# Editing a minibinder against a universal stress protein

The target is a universal stress protein from Halobacteria.

Target sequence: MYDAILLATDGSEAAGAALDHAVTTADAHGATLHALSVADERIALAADDTDDTRAELRERAQTAVDDAAGTASASGVHVETDVRDGVPFREVLACAADVDVGLIVVGTHGREGREKRINMGSTAERVVNGADRPVLVVR

Starting binder sequence: SKYTVYIEPKRVNKGYSRLSLLTGDGKVINEVYFSAKASKKEIEKRMALQEFYARIYLKKVYAQ

Predicted starting complex, target first:
């Protein structure tokens, strides 16, 4: 039985399967869904205009958690949203600890298309490697 | 066959194990990773989780 389940989402099409898994699991277990999206600070720092890029990434992260909240609420699942700036896998692990979730749910790929069929993405791999709790990787 | 599923256990390394949920034709639906030192009760919980997803998947494919 899980009291809280963490979904790490970037709002991509690939993230849709992870969202569906997380909502279904939360509904079945009576758990709160904690939807997290991370604005990747490394991308912002590499950009010509760091502040504009950071704002864009945060807006996308906000849209991703709002979409997850909409889906969860439509299924009667209690949802909390969280947007963080930082390195994705580190913020996922930190958030999981902060909330003390029983399960971390991640997809295998961000916005990259073909590779999602074969390989786990670097964020998912690093979350699995660093987690002290179960991690569900959805393909 | 897409109308069957199975759960494949694997010890990934000294730190983790996983239970993969696959269709009969070999597509991976999801994988749950957990400590390689997990107790029998913890492993049973992860098996139950994969069995739950198996039922959800089969319900969907038989409904189409």
């Amino acid at each position: 039985m899980y009291d809280a389940i963490l979904l790490a989402t970037d709002g991509s099409e690939a993230a849709g399967a992870a969202l569906d898994h997380a909502v279904t699991t939360a509904d079945a277990h009576g758990a709160t869904l904690h939807a997290l999206s991370v604005a990747d600070e490394r991308i912002a720092l590499a950009a010509d205009d760091t502040d504009d890029t950071r704002a864009e990434l945060r807006e996308r992260a906000q849209t991703a958690v709002d979409d997850a909240a909409g889906t969860a609420s439509a299924s009667g699942v209690h949802v909390e949203t969280d947007v963080r700036d930082g390195v994705p896998f580190r913020e996922v692990l930190a958030c999981a600890a902060d909330v003390d979730v029983g399960l971390i749910v991640v997809g295998t790929h961000g916005r990259e298309g073909r590779e999602k069929r074969i390989n786990m993405g670097s964020t998912a791999e690093r979350v699995v490697n660093g987690a002290d709790r179960p991690v569900l990787v959805v393909r | 066959s897409k109308y069957t599923v199975y759960i494949e256990p694997k010890r990934v390394n000294k730190g983790y194990s996983r239970l993969s949920l696959l269709t009969g034709d070999g597509k991976v639906i999801n994988e749950v990773y957990f400590s390689a030192k997990a107790s029998k009760k913890e492993i049973e919980k992860r098996m139950a989780l994969q069995e739950f997803y198996a039922r959800i998947y089969l319900k969907k494919v038989y409904a189409q």

All structures and outcomes here are computed predictions, and none has been tested in the laboratory.

## Step 1

The binder's helical Ile56 rests against target Thr24. What does changing isoleucine 56 to glutamate do?

Result: Computed binding drops sharply. No reliable complex emerges, perhaps because a charge is poorly tolerated at this close contact.

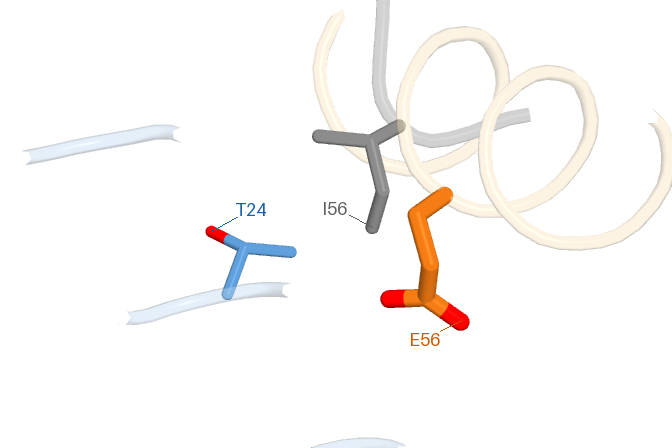
Isoleucine 56 to glutamate beside target Thr24, with the old side chain gray, the new one orange and the target blue. Dashes in these pictures mark polar contacts in a single prediction; only those that persist from model to model count as bonds in the text.

## Step 2

Tyr16, on the binder's second strand, touches target Val128 and Asn129 and hydrogen-bonds to the latter's backbone. How does tyrosine 16 to lysine fare?

Result: It is predicted to boost binding greatly and joins the baseline, the design used for subsequent edits. Lys16 keeps both neighbors but bonds to the backbones of target Val128 and Ala131, while binder Lys14 reaches target Asn129. Lysine's flexible, positive tip probably suits these backbone oxygens.

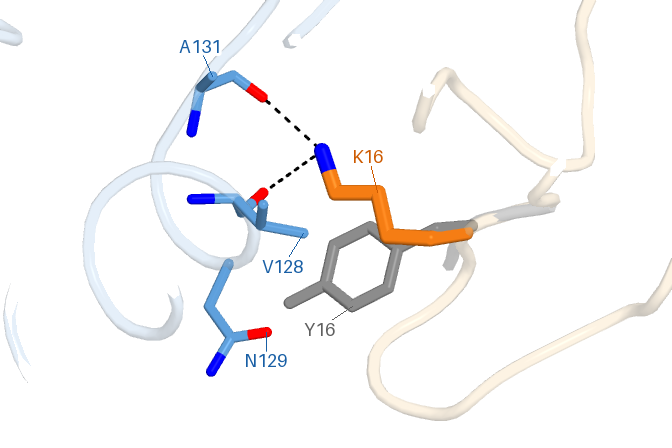
Tyrosine 16 to lysine, with target Val128, Asn129 and Ala131.

## Step 3

On the binder's helix, Tyr53 hydrogen-bonds to target His21 and Thr25 and touches Leu136, while Ile56 meets target Thr24. What follows from tyrosine 53 to valine plus isoleucine 56 to leucine?

Result: The pair is predicted to weaken binding greatly. Leu56 still meets target Thr24, but Val53 only touches Thr24 and Thr25. Losing tyrosine's reach and hydrogen bonds may matter, though neither edit is isolated.

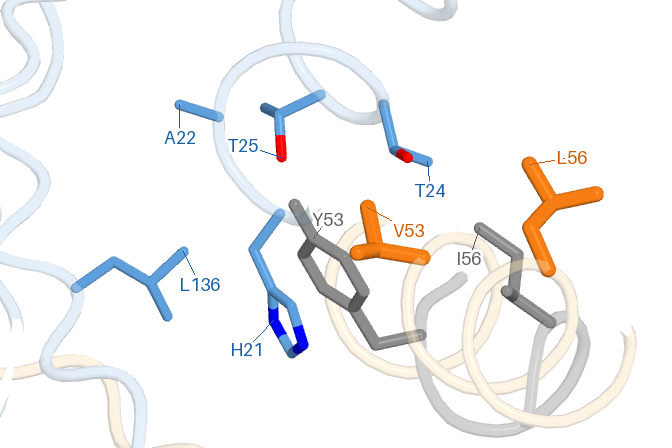
Tyrosine 53 to valine and isoleucine 56 to leucine, with target His21, Thr24, Thr25 and Leu136.

## Step 4

Binder Lys16 bonds to the target backbone at Val128 and Ala131. What about lysine 16 to glutamate?

Result: Computed binding falls steeply, with no dependable placement. Glutamate cannot donate those hydrogen bonds and probably repels the backbone oxygens.

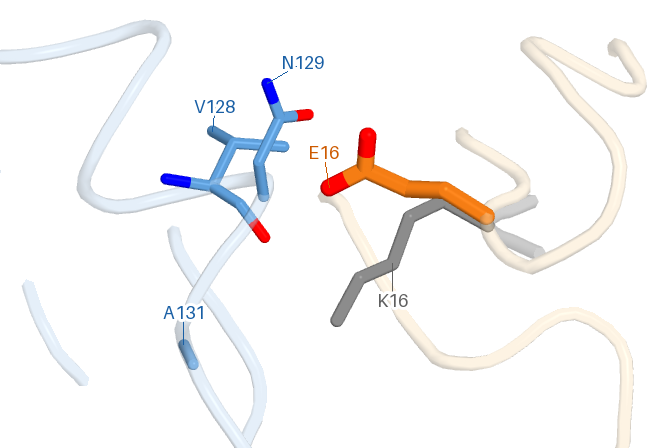
Lysine 16 to glutamate, overlaid on the baseline pose with target Val128, Asn129 and Ala131.

## Step 5

Glu31, on the binder's third strand, pairs backbones with target Val137 and forms a salt bridge with Arg139. The binder's helical Glu42 has no lasting contact. What do glutamate 31 to leucine and glutamate 42 to proline do?

Result: They are predicted to diminish binding severely, and the complex becomes uncertain. Either removing the bridging charge or putting proline in a helix could be responsible.

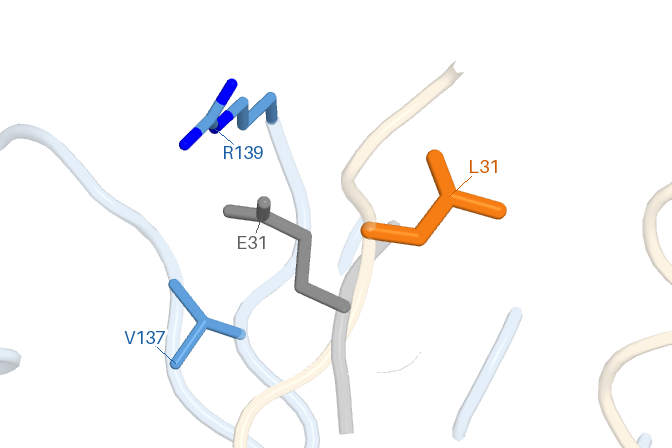
Glutamate 31 to leucine, with target Val137 and Arg139.

## Step 6

Binder Ile56 lies against target Thr24. How does isoleucine 56 to proline compare?

Result: Computed binding goes far down, leaving no trustworthy pose. Proline lacks a backbone amide hydrogen and likely distorts the helix.

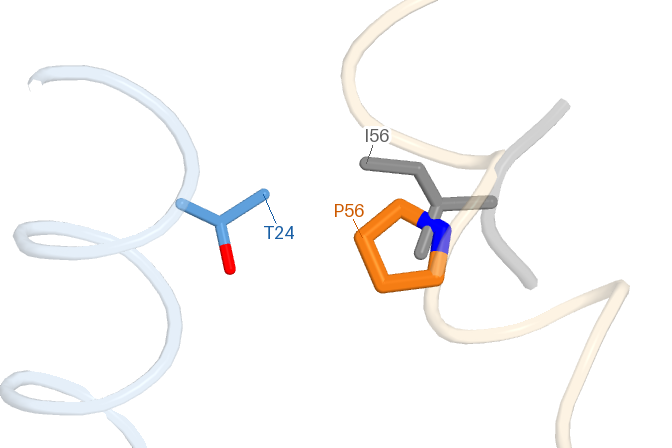
Isoleucine 56 to proline, overlaid on the baseline pose with target Thr24.

## Step 7

The binder's third strand pairs backbones with target Arg139 through Ile29 and with target Val135 through Tyr33, which also touches target Met120, Val128 and Val137. What comes of isoleucine 29 to tyrosine with tyrosine 33 to methionine?

Result: Together they are predicted to weaken binding greatly. No convincing complex forms. Either edit might unsettle the strand pairing.

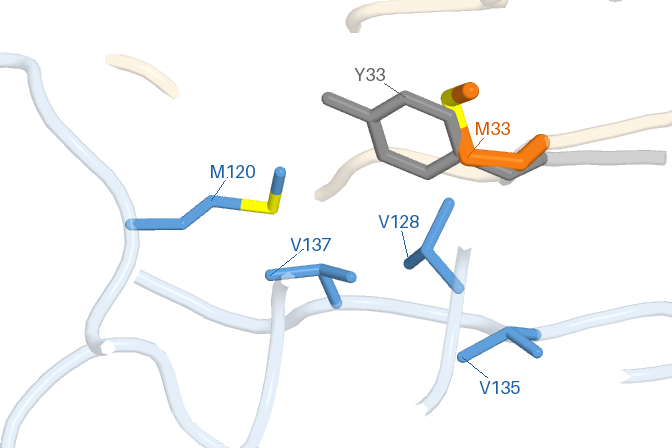
Tyrosine 33 to methionine, overlaid on the baseline pose with target Met120, Val128, Val135 and Val137.

## Step 8

Binder Tyr33 covers target Met120, Val128 and Val137. What does tyrosine 33 to leucine do alone?

Result: Computed binding plunges, and the binder's placement is unresolved. Leucine is hydrophobic, so this nonpolar patch seems also to need a ring's size or flatness.

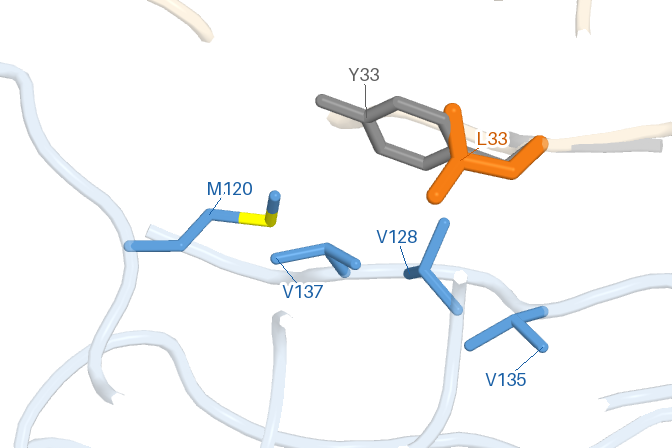
Tyrosine 33 to leucine, overlaid on the baseline pose with target Met120, Val128, Val135 and Val137.

## Step 9

Asn30, on the binder's third strand, hydrogen-bonds to target His21 and nestles against it, Leu136 and Val138. How does asparagine 30 to valine fare?

Result: It is predicted to diminish binding greatly. Valine keeps those neighbors but loses the hydrogen bond, a likely cause. Binder Lys14 also leaves target Asn129 and Lys16 loses its bond to target Ala131. Gains elsewhere, including a salt bridge from binder Lys60 to target Asp20, do not compensate.

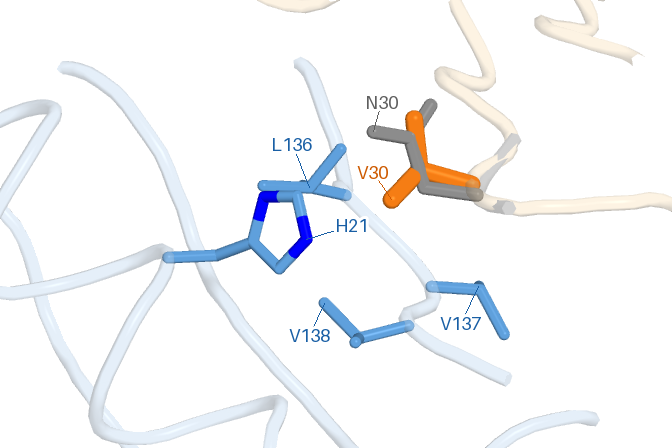
Asparagine 30 to valine, with target His21, Leu136 and Val138.

## Step 10

The binder's helical Ile43 makes no consistent target contact. What follows from isoleucine 43 to tyrosine?

Result: Computed binding goes up sharply, and Tyr43 joins Lys16 in the baseline. Tyr43 has no consistent contact either, and binder Lys14 leaves target Asn129, so the contacts do not explain the gain.

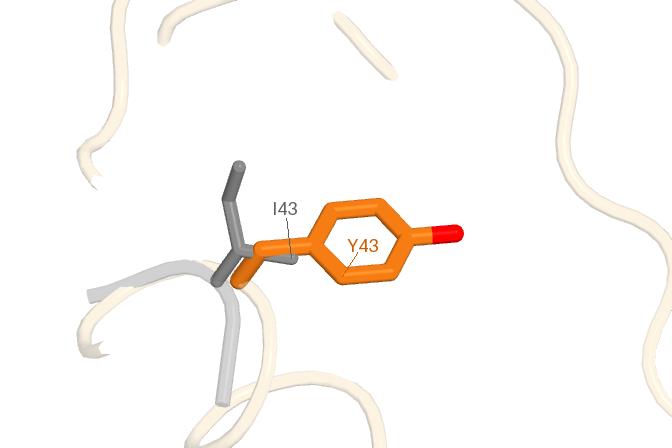
Isoleucine 43 to tyrosine, with no target residue near enough to draw.

## Step 11

Val28, in a binder loop, touches target Lys116 and Arg139, while binder Tyr33 covers the nonpolar patch. What do valine 28 to glutamine and tyrosine 33 to methionine do?

Result: They are predicted to weaken binding severely. The binder shifts, and neither new residue stays in contact. Ring loss would fit step 8, but Gln28 may contribute.

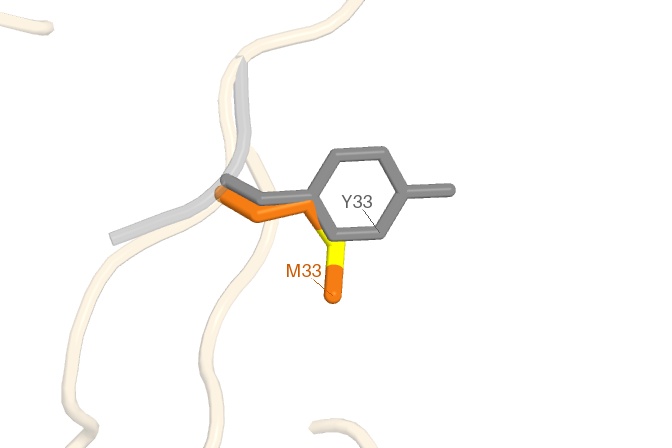
Tyrosine 33 to methionine, with the baseline binder overlaid on the variant's pose and no target residue drawn.

## Step 12

Binder Asn30 bonds to target His21, and the binder's helical Phe52 lies on target Thr24 and Ala28. What about asparagine 30 to tyrosine with phenylalanine 52 to valine?

Result: Computed binding drops steeply. Tyr30 keeps its neighbors without the hydrogen bond, and the shorter Val52 loses steady contact. Both losses plausibly count.

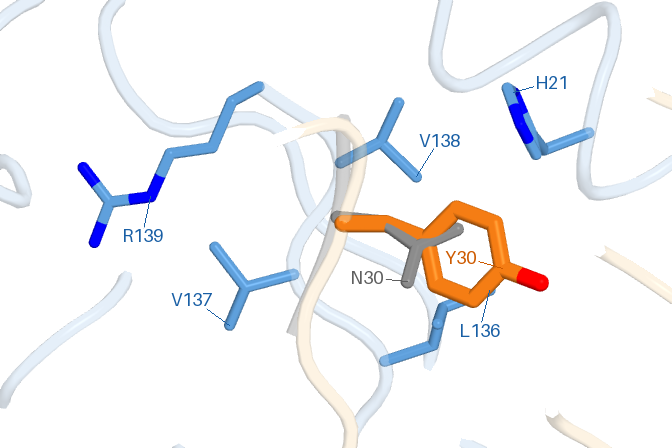
Asparagine 30 to tyrosine, with target His21, Leu136 and Val138.

## Step 13

Phe34, on the binder's third strand, touches target Pro134, and binder Phe52 meets target Thr24 and Ala28. How do phenylalanine 34 to leucine and phenylalanine 52 to methionine fare?

Result: The pair is predicted to diminish binding greatly. Leu34 retains its contact, Met52 only grazes its partners, and binder Leu49 leaves target Leu103. Looser helix packing may be the cause, though the edits cannot be separated.

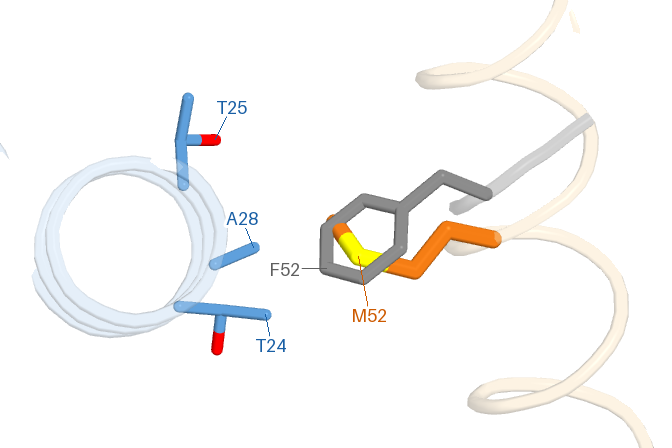
Phenylalanine 52 to methionine, with target Thr24, Thr25 and Ala28.

## Step 14

Binder Asn30 sits among target His21, Leu136 and Val138. What does asparagine 30 to leucine do?

Result: Computed binding goes far down. Of those partners, only Leu136 remains. Binder Arg46 also loses target Tyr2 and Pro134, and binder Leu49 loses target Leu103. Similar size apparently cannot replace the amide's hydrogen bond.

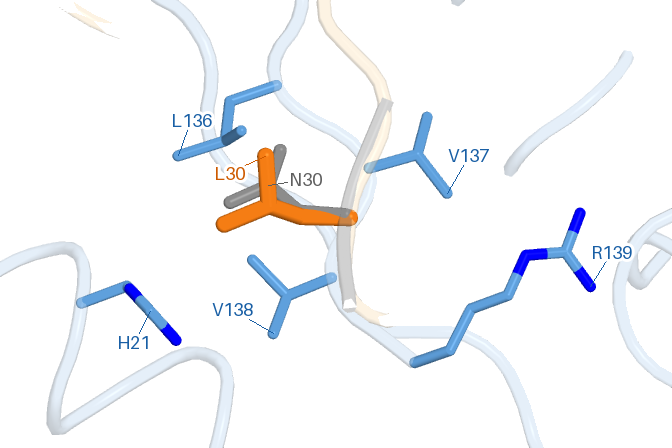
Asparagine 30 to leucine, with target His21, Leu136 and Val138.

## Step 15

Binder Phe52 rests on the target helix at Thr24 and Ala28. What comes of phenylalanine 52 to histidine?

Result: It is predicted to weaken binding. His52 merely brushes both residues, while binder Tyr33 and Leu49 lose target Met120 and Leu103, respectively. A smaller, more polar ring probably covers the helix's methyl groups less well.

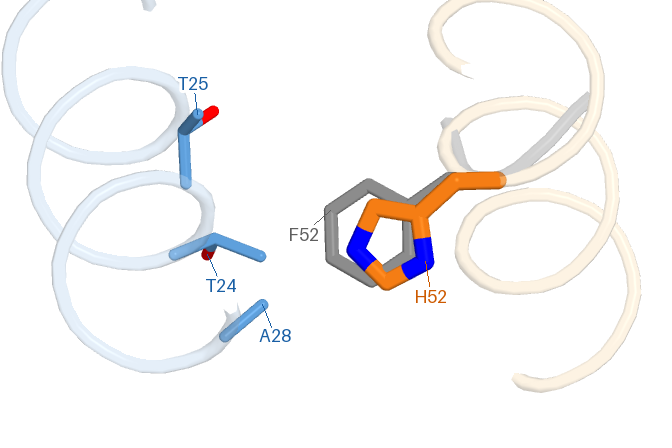
Phenylalanine 52 to histidine, with target Thr24, Thr25 and Ala28.

## Step 16

Binder Tyr33 contacts target Met120, Val128 and Val137. How does tyrosine 33 to glutamate compare?

Result: Computed binding falls sharply. The binder sits differently, and Glu33 has no lasting contact. Burying a charge against this nonpolar patch is presumably too costly.

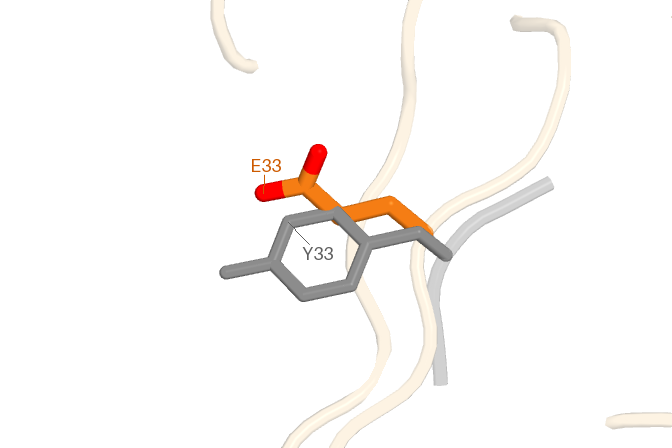
Tyrosine 33 to glutamate, with the baseline binder overlaid on the variant's pose and no target residue drawn.

## Step 17

Binder Asn30 hydrogen-bonds to target His21. What follows from asparagine 30 to phenylalanine?

Result: This edit is predicted to diminish binding severely, with no credible arrangement of the two proteins. The ring cannot replace that bond and may crowd the site.

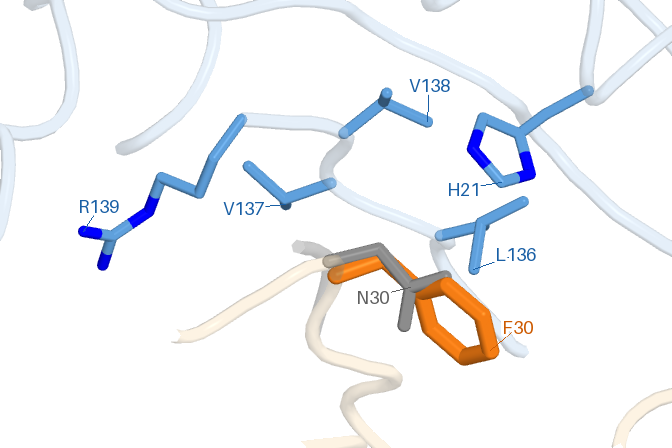
Asparagine 30 to phenylalanine, with target His21, Leu136 and Val138.

## Step 18

Binder Asn30 bonds to target His21, and the binder's helical Leu49 touches target Leu103. What do asparagine 30 to aspartate and leucine 49 to arginine do?

Result: Computed binding drops greatly, and the pose is uncertain. Both edits introduce charge where the baseline meets target leucines, so either could be at fault.

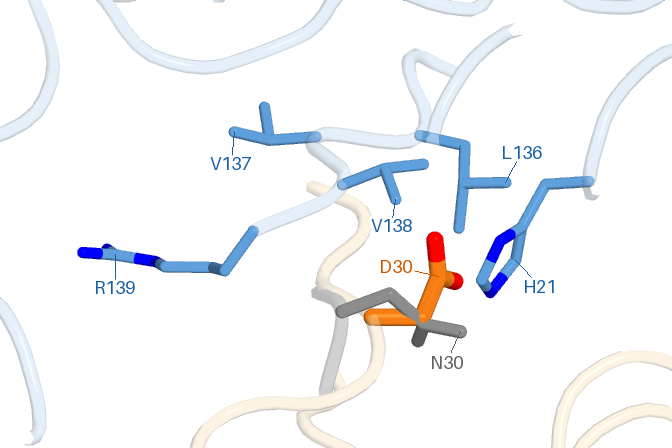
Asparagine 30 to aspartate, overlaid on the baseline pose with target His21, Leu136 and Val138.

## Step 19

On the binder's third strand, Val32 skims target Pro134, Val135 and Leu136, while Tyr33 covers target Met120, Val128 and Val137. How do valine 32 to leucine and tyrosine 33 to phenylalanine fare?

Result: They are predicted to strengthen binding, and both enter the baseline. Leu32 settles against target Leu136. Phe33 keeps target Val128, Val137 and the backbone bond to Val135, but loses Met120. Binder Asn30 stops pressing on target His21, though their hydrogen bond survives, and binder Leu49 leaves target Leu103. Leucine's longer reach alongside a retained ring may explain the gain, but neither edit is tested alone.

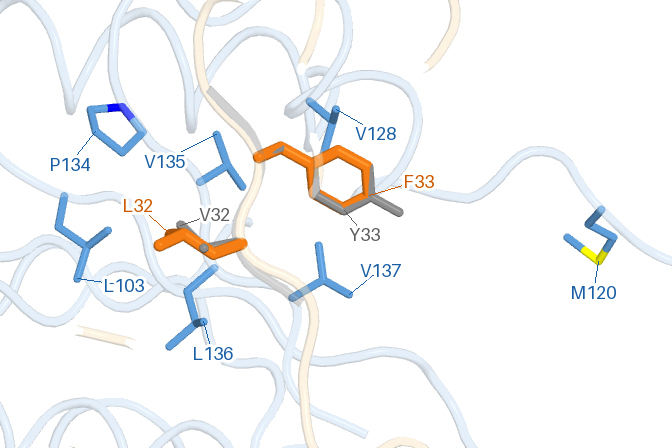
Valine 32 to leucine and tyrosine 33 to phenylalanine, with target Met120, Val128 and Pro134 through Val137.

## What the target wants

The best design carries Lys16, Leu32, Phe33 and Tyr43, and its computed binding is far above that of the start.

Final binder sequence: SKYTVYIEPKRVNKGKSRLSLLTGDGKVINELFFSAKASKKEYEKRMALQEFYARIYLKKVYAQ

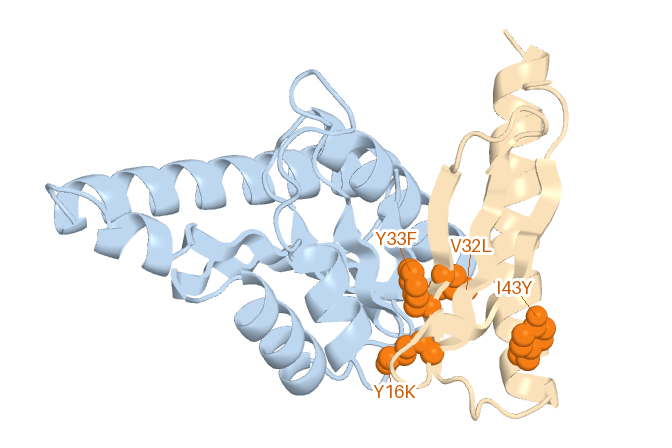
The final complex, with the target pale blue, the binder pale orange and side chains that differ from the start as orange spheres.

The predictions favor a binder strand whose residues 29, 31 and 33 pair backbones with target Arg139, Val137 and Val135. Along it, they prefer asparagine at 30 to hydrogen-bond with target His21, and an aromatic ring at 33 over target Val128 and Val137. The best design also sets Glu31 against target Arg139 and Leu32 against target Leu136, though neither is assessed alone.

Beside that strand, the predictions favor lysine at binder position 16, facing target backbone oxygens. On the binder's helix, they favor Phe52 and Ile56 against target Thr24, and probably Tyr53 bonded to target Thr25. Binder Tyr43 helps for reasons the contacts do not reveal.

Edits predicted to weaken binding, and so best avoided, include glutamate at 16, 33 or 56, proline in the helix, a nonpolar replacement for Asn30, a polar ring at 52 and loss of the ring at 33.